# Fitting a nanobody to the gamma subunit of toluene-4-monooxygenase

The nanobody covers a surface made of strands and loops. The strands present proline, leucine and valine side chains beside a histidine, while the loops offer backbone groups and several charged side chains. This surface belongs to the target, the gamma subunit of the toluene-4-monooxygenase hydroxylase from Gammaproteobacteria.

Target sequence: MSAFPVHAAFEKDFLVQLVVVDLNDSMDQVAEKVAYHCVNRRVAPREGVMRVRKHRSTELFPRDMTIAESGLNPTEVIDVVFEE

Starting nanobody: AVQLQASGGGFVQPGGSLRLSCAASGFTSGILSMGWFRQAPGKEREFVSAIIWSGGTTYYADSVKGRFTISRDNSKNTVYLQMNSLRAEDTATYYCAAVRAYYDDSGDLDVEYYWGQGTQVTVSS

Predicted starting complex, target first:
């Protein structure tokens, strides 16, 4: 278990939320963990694929990329956004 | 802008202790977290420890857990890293870091990462 804190900005949320993820989490798993803290609290549930990126990056991380592979540092800010 | 001033490095024998300090000044509203990273020659910078500003939760890299303690003094915008049971592999330049976020007038989230000047920690017999 390799705790990896990130600050997450979930689409349509008005708070940046601290979320603890794992180095071995895929970006899909990261998005799900972030969504758990936001959906049905400050953000209504929505269908669709969630994607992860460094805050305001033009590139989305591949869905199966792990945190360890991403080059992210702990405490960085990421966005979780819905793809189309 | 946030300025970060790190201090407290030095030379110490294995098993010894050091305490690093990092003071933040300038526009410090919106700090989400502060922490420590380190970089040994020829290696990538690696995470050491962080403290989350809201609530004060702490995190540690596995390599330092149980030996290092991060804390803060809110009255001074200062974080500390107490380093005990130091080992040769802890030798590195230690950098204080801060993450600041705020919403601009357009409602867009701006994020800023700040790094202090490094302070050298050398653990050698």
């Amino acid at each position: 278990m390799s705790a990896f804190p990130v600050h997450a900005a979930f689409e349509k949320d008005f708070l940046v939320q601290l979320v603890v993820v794992d180095l071995n989490d895929s970006m899909d798993q990261v998005a799900e963990k972030v969504a758990y803290h936001c959906v049905n609290r400050r953000v209504a549930p929505r269908e669709g694929v969630m994607r992860v990126r460094k805050h305001r990056s033009t590139e989305l991380f591949p869905r199966d990329m792990t945190i360890a592979e991403s080059g992210l540092n702990p405490t960085e800010v990421i966005d979780v956004v819905f793809e189309e | 802008a946030v300025q970060l001033q790190a201090s407290g490095g030095g030379f110490v024998q294995p098993g010894g202790s050091l305490r690093l300090s990092c003071a933040a000044s300038g526009f410090t509203s919106g700090i989400l977290s502060m922490g420590w990273f380190r970089q040994a020659p020829g290696k990538e910078r690696e995470f050491v420890s962080a403290i989350i500003w809201s609530g004060g939760t702490t995190y540690y890299a596995d390599s330092v857990k149980g030996r290092f303690t991060i804390s803060r003094d809110n009255s001074k915008n200062t974080v500390y890293l107490q380093m005990n049971s130091l080992r040769a592999e802890d030798t590195a330049t230690y950098y204080c870091a801060a993450v600041r976020a705020y919403y601009d007038d357009s409602g867009d989230l701006d994020v800023e990462y700040y790094w202090g000047q490094g302070t050298q920690v050398t653990v050698s017999s």

None of these binders has been made or assayed, so all structures and binding effects are predictions. Numbering is sequential along each chain and follows no antibody scheme. Target residues are labelled as such, and all others belong to the binder. Each trial modifies the baseline, the best design so far.

## Trial 1

Q: What do D110G and Y113F in CDR3 do?

A: Computed binding is about unchanged, and the baseline stays. Glycine gives up the salt bridge from D110 to target R56. F113 still lies against target E76 but, lacking a hydroxyl, loses the hydrogen bond to the backbone of target V77. Neither polar link seems essential, although new contacts from L109 and V111 may compensate.

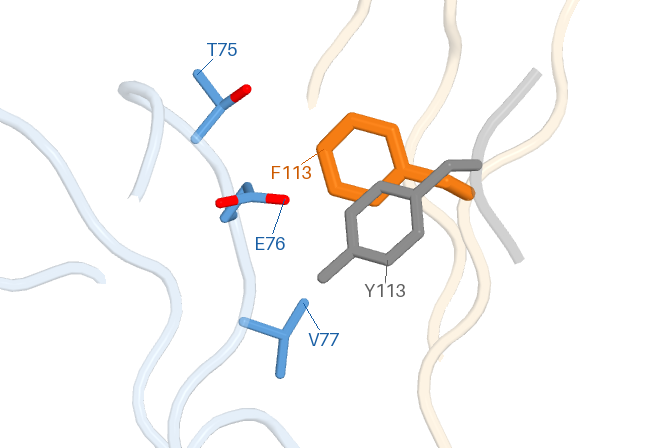
Y113F beside target T75, E76 and V77, with the old side chain gray, the new one orange and target residues blue. In every panel, a dashed line is a polar contact in that particular model; the text follows the consensus of the predictions, so the two can differ.

## Trial 2

Q: How does the design respond to S33E in CDR1 and I52F in CDR2?

A: Predicted affinity falls sharply. In the baseline, S33 hydrogen-bonds to target H7 and I52 touches target L18, but the variant cannot be placed reliably. A long, charged glutamate may not fit where serine does, though this trial cannot separate the substitutions.

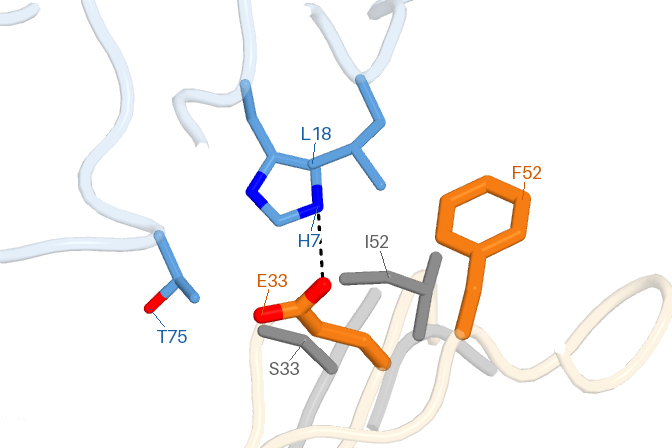
S33E and I52F with target H7, L18 and T75.

## Trial 3

Q: What if I52F is paired with Y113R in CDR3?

A: Predicted affinity increases, and both substitutions enter the baseline. F52 keeps the contact with target L18 and adds target P5 and H7, a patch that plausibly suits a broad ring. R113 trades tyrosine's contacts with target E76 and V77 for hydrogen bonds to the side chain and backbone of target T75. Either could drive the gain. Since F52 is accommodated here, S33E is the likelier culprit in trial 2.

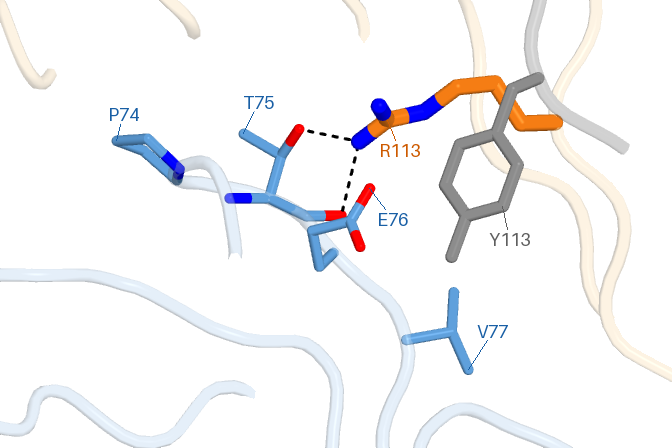
Y113R with target P74, T75, E76 and V77.

## Trial 4

Q: What follows from Y59I in CDR2 and Y103V in CDR3?

A: Computed binding goes down steeply. Y59 covers target A3, P5 and V20 in the baseline, and Y103 hydrogen-bonds to the backbone of target F14. Shorter, branched side chains probably cannot reach as far, but the variant has no dependable structure to confirm this.

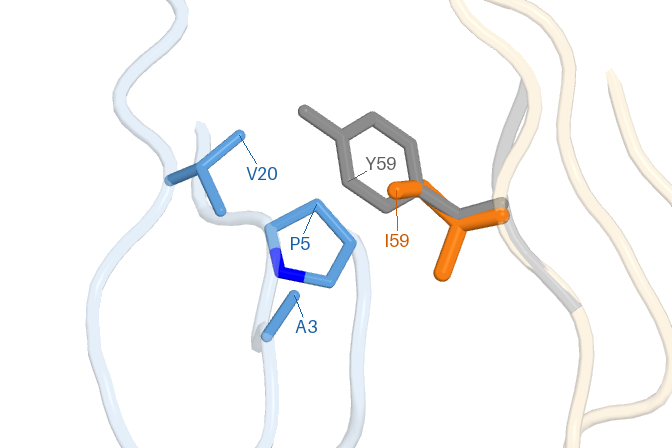
Y59I with target A3, P5 and V20.

## Trial 5

Q: How do D110F and V111A in CDR3 fare?

A: Predicted affinity rises, and the pair is carried forward. F110 lies against target R56 without the former salt bridge, and aromatic rings often pair well with arginine. A111 still touches target V77 and exchanges valine's packing against target H55 for a backbone hydrogen bond to it. L109 also bonds to target H55, so the smaller alanine may let the loop settle better.

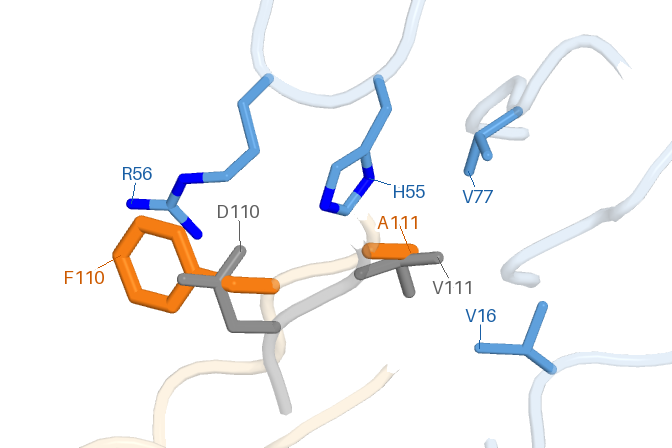
V111A and D110F with target V16, H55, R56 and V77.

## Trial 6

Q: What happens when F52Y adds a hydroxyl in CDR2 and Y103F removes one in CDR3?

A: Predicted affinity decreases. Y52 touches target P5, H7, L18 and T75, just as F52 now does. F103 rests against target F14 but loses the hydrogen bond to its backbone. The cost could come from that loss or from burying a hydroxyl at position 52.

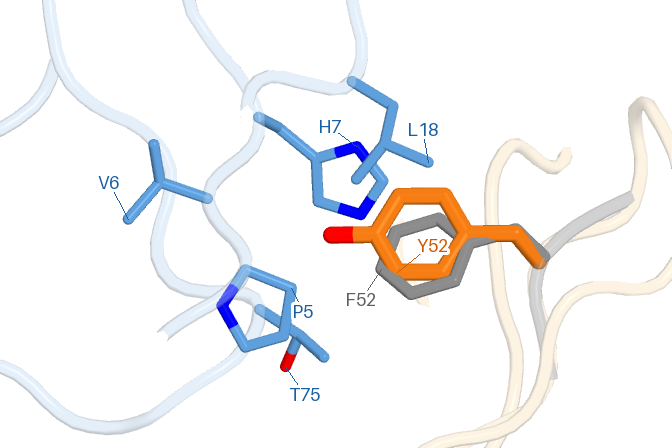
F52Y with target P5, V6, H7, L18 and T75.

## Trial 7

Q: What is the effect of T57F in CDR2 with A101E in CDR3?

A: Computed binding goes up, making this the new baseline. T57 has no lasting contact, whereas F57 covers target P5, L18 and V20, a nonpolar patch suited to its ring. Y59 leaves target V20 and gains target A3 and P74, hydrogen-bonding to the former's backbone. Where A101 only grazes target V16, E101 hydrogen-bonds to its backbone. Both substitutions may contribute.

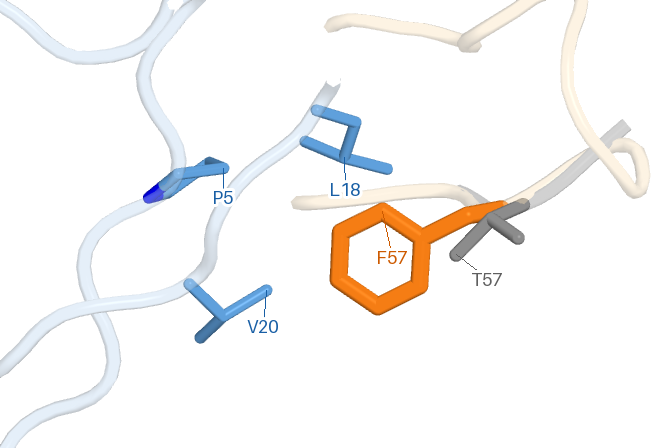
T57F with target P5, L18 and V20.

## Trial 8

Q: What comes of V99Q and R113Y in CDR3?

A: The pair is predicted to be very harmful. Q99 replaces valine's packing against target H7 with hydrogen bonds to that histidine and the backbone of target T75, while S33 loses its bond to the histidine. Y113 bonds to the side chain of target T75 but lacks arginine's backbone bond. The new polar links may be displacing better ones.

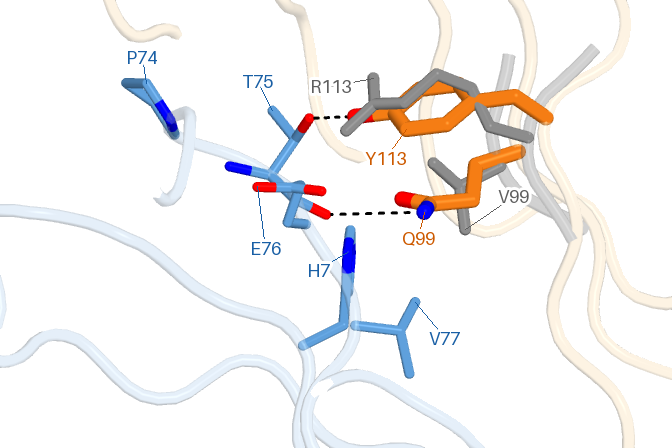
V99Q and R113Y with target H7, P74, T75, E76 and V77.

## Trial 9

Q: How do A111K and R113H in CDR3 compare with the baseline?

A: Predicted affinity falls a long way, and no clear binding mode emerges. Lysine may be too long for alanine's place by target H55 and V77. Histidine may also be too short to reproduce arginine's bonds to target T75.

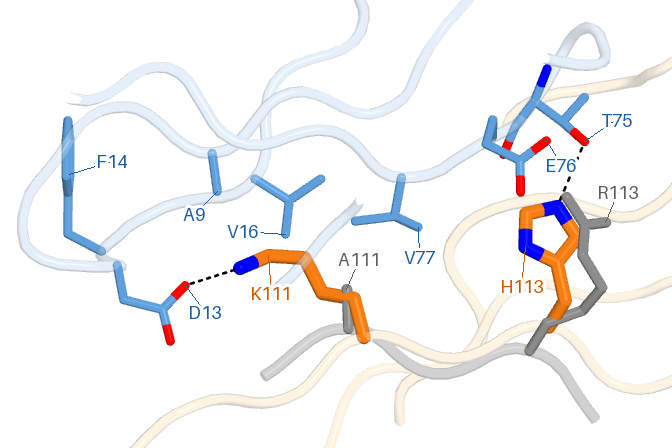
A111K and R113H with target A9, D13, F14, V16, T75, E76 and V77.

## Trial 10

Q: What do F52L and Y59W in CDR2 do?

A: Computed binding goes down. L52 keeps only target L18, a contact that F57 now loses. W59 keeps target P5 but gives up target A3 and P74, including the backbone hydrogen bond. A larger ring at 59 apparently cannot make up for a smaller side chain at 52.

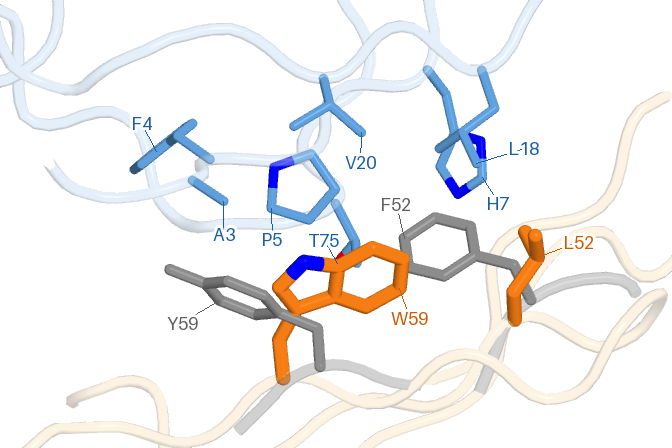
Y59W and F52L with target A3, P5, H7, L18, V20 and T75.

## Trial 11

Q: What results from F52M in CDR2 and E101Y in CDR3?

A: Together they are predicted to be harmful. Methionine, like leucine, reaches only target L18, and F57 loses target P5 and L18. Y101 merely brushes target V16, without glutamate's hydrogen bond. Both lost packing and the lost bond are plausible causes.

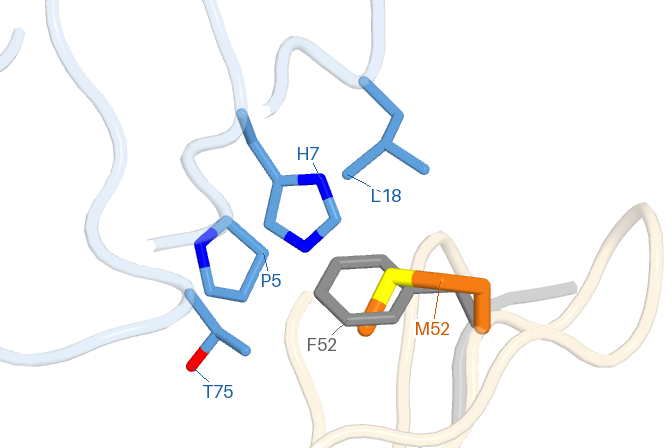
F52M with target P5, H7, L18 and T75.

## Trial 12

Q: How does the design respond to Y103F and D108N in CDR3?

A: The pair is predicted to be harmless but brings no gain, so the baseline stays. F103 again trades a backbone hydrogen bond for packing against target F14, and position 108 hardly meets target R56 in either form. The Y103 hydroxyl thus looks dispensable, which points to F52Y as the likelier problem in trial 6.

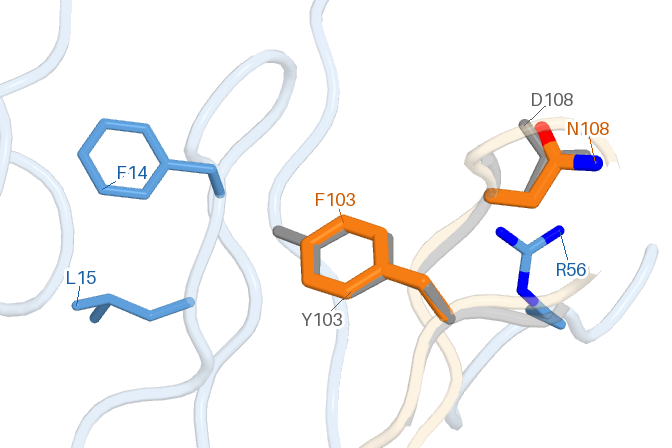
Y103F and D108N with target F14, L15 and R56.

## Trial 13

Q: What happens with S33N in CDR1 and Y59F in CDR2?

A: Predicted affinity decreases. N33 keeps the hydrogen bond to target H7 and adds one to the backbone of target T75, but V99 loses target H7 and E101 loses its bond to target V16. F59 packs as tyrosine does yet cannot bond to the backbone of target A3. The missing hydroxyl or crowding by asparagine could be responsible.

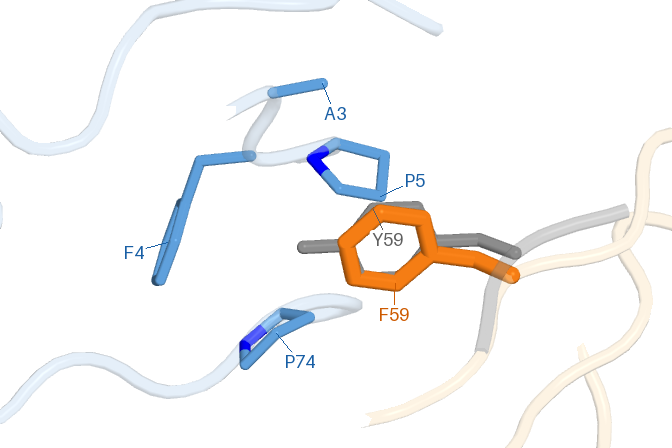
Y59F with target A3, F4, P5 and P74.

## Trial 14

Q: What follows from F52I in CDR2 and D108Y in CDR3?

A: Computed binding goes down. I52 touches only target L18, F57 loses target P5 and L18, and Y59 loses its bond to target A3. Position 108 goes from grazing target R56 to having no stable contact. Thinner CDR2 packing is the likelier cause, and a new salt bridge from R113 to target E76 does not restore the balance.

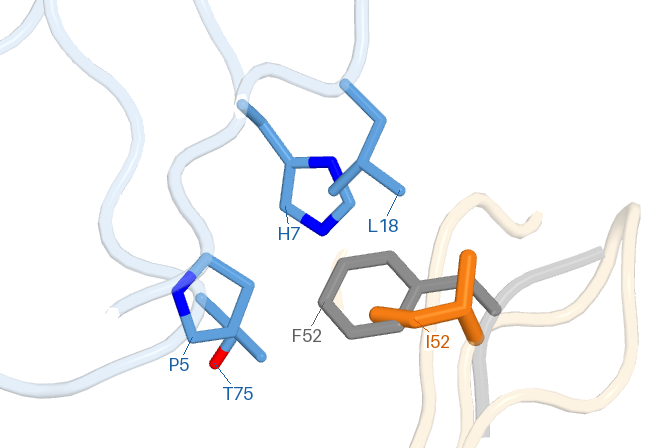
F52I with target P5, H7, L18 and T75.

## Trial 15

Q: How do L32Y in CDR1 and F52Q in CDR2 fare?

A: Predicted affinity falls sharply, and the variant's position on the target is uncertain. In the baseline, L32 fits against target H7 and V16, where tyrosine may be too bulky. Glutamine also puts a polar amide in place of the ring that covers target P5 and L18.

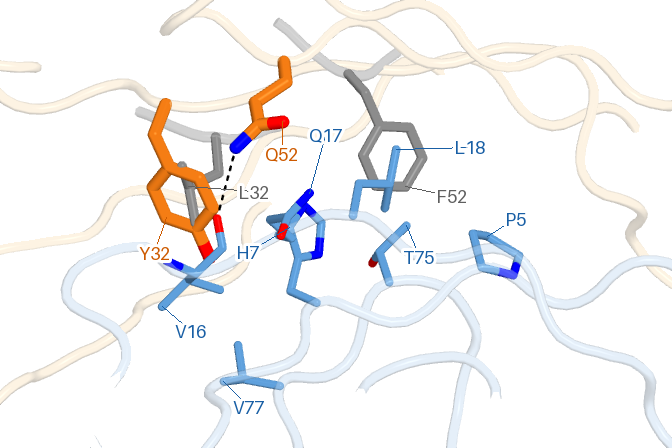
L32Y and F52Q with target P5, H7, V16, Q17, L18, T75 and V77.

## Trial 16

Q: What is the effect of E101K and A111T in CDR3?

A: This pair is predicted to be harmful. Lysine's side chain cannot accept a hydrogen bond as glutamate's can, and it only skims target V16. T111 keeps alanine's contacts and adds packing against target H55, while L109 loses target L15. Either the charge reversal or the extra bulk may unsettle the loop.

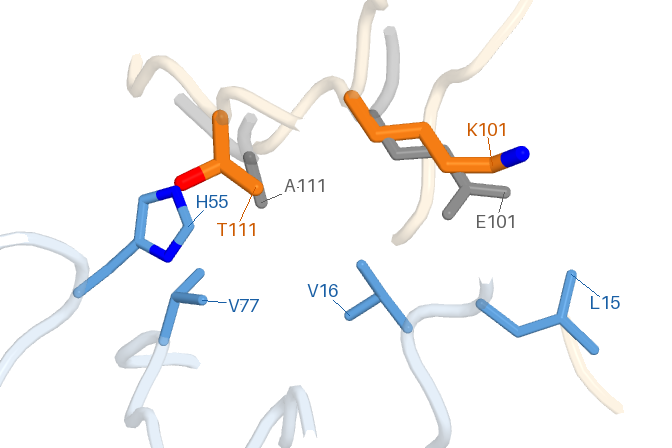
A111T and E101K with target L15, V16, H55 and V77.

## Trial 17

Q: What comes of L32F in CDR1 with F52L in CDR2?

A: Computed binding goes down greatly, leaving no trustworthy model of the complex. L32 and F52 both touch target H7 in the baseline, and their side chains appear not to be interchangeable. The drop exceeds that of trial 10, which also includes F52L, hinting again that a ring fits poorly at 32.

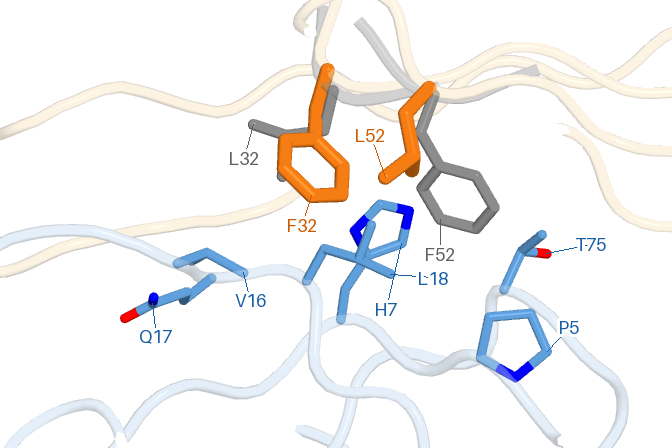
F52L and L32F, overlaid on the earlier design's pose, with target P5, H7, V16, Q17, L18 and T75.

## Trial 18

Q: What do V99A and L109S in CDR3 do?

A: Predicted affinity decreases steeply. In the baseline, V99 touches target H7, while L109 lies against target L15 and V16 and makes a backbone hydrogen bond to target R56. Shrinking both probably removes nonpolar support, although the variant's placement is too uncertain to tell.

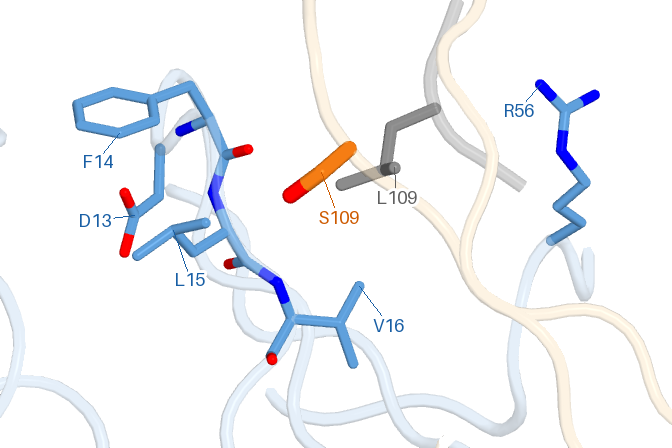
L109S with target D13, F14, L15, V16 and R56.

## Trial 19

Q: What results from S33T in CDR1 and F52V in CDR2?

A: Predicted affinity falls. T33 preserves the hydrogen bond to target H7 and adds packing, but V52 scarcely reaches target L18 and loses the ring's other partners. F57 again loses target P5 and L18, and Y59 its bond to target A3. This recurring pattern suggests that F52 helps position its CDR2 neighbours.

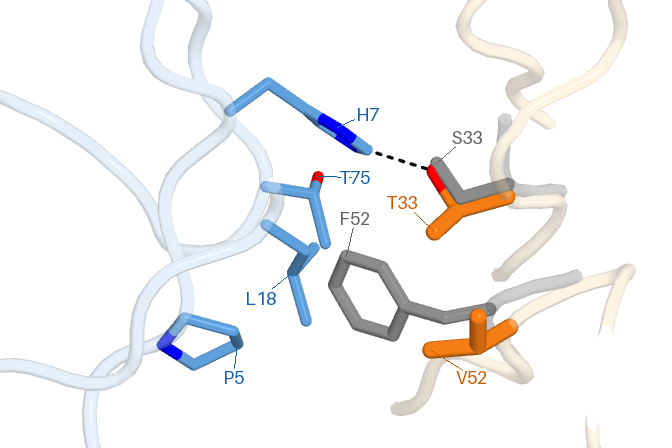
F52V and S33T with target P5, H7, L18 and T75.

## What the target wants

The best design is the one from trial 7, carrying I52F, T57F, A101E, D110F, V111A and Y113R. Its predicted affinity is far above that of the start, and its interface is modelled with confidence.

Final nanobody: AVQLQASGGGFVQPGGSLRLSCAASGFTSGILSMGWFRQAPGKEREFVSAIFWSGGFTYYADSVKGRFTISRDNSKNTVYLQMNSLRAEDTATYYCAAVREYYDDSGDLFAERYWGQGTQVTVSS

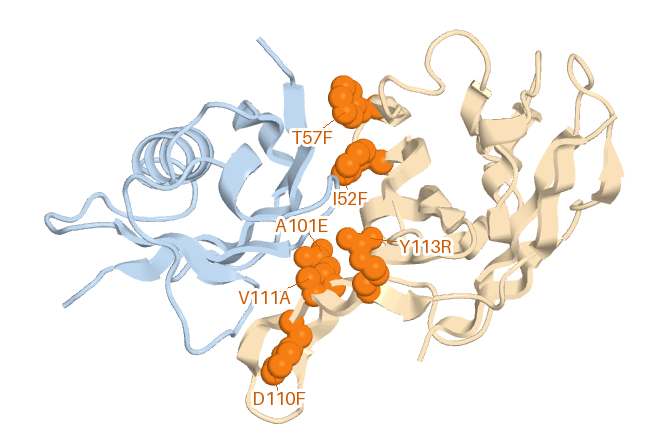
The final complex, with the target pale blue, the binder pale orange and side chains that differ from the start as orange spheres.

The predictions favor an aromatic CDR2 over the target's strands. F52 covers target P5, H7, L18 and T75, F57 extends the cover to target V20, and Y59 bonds to the backbone of target A3. Every variant replacing F52 has lower predicted affinity, though each also carries another substitution. Around target H7, the preference is for modest side chains: aliphatic L32 and V99, and small, polar S33. Framework F37 and F47 touch target N73 and P74 but are never varied.

In CDR3, the predictions favor a hydrogen-bond acceptor at 101 for the backbone of target V16, leucine at 109 against target L15 and V16, and arginine at 113 for target T75. They also favor a ring at 110 beside target R56, paired with a small residue at 111. The salt bridge to target R56 and the Y103 hydroxyl appear optional.

With the caveat that all substitutions come in pairs, the predictions argue against rings at 32, glutamate at 33, smaller or more polar residues at 52, lysine at 101 or 111, and replacing Y59, V99, L109 or R113.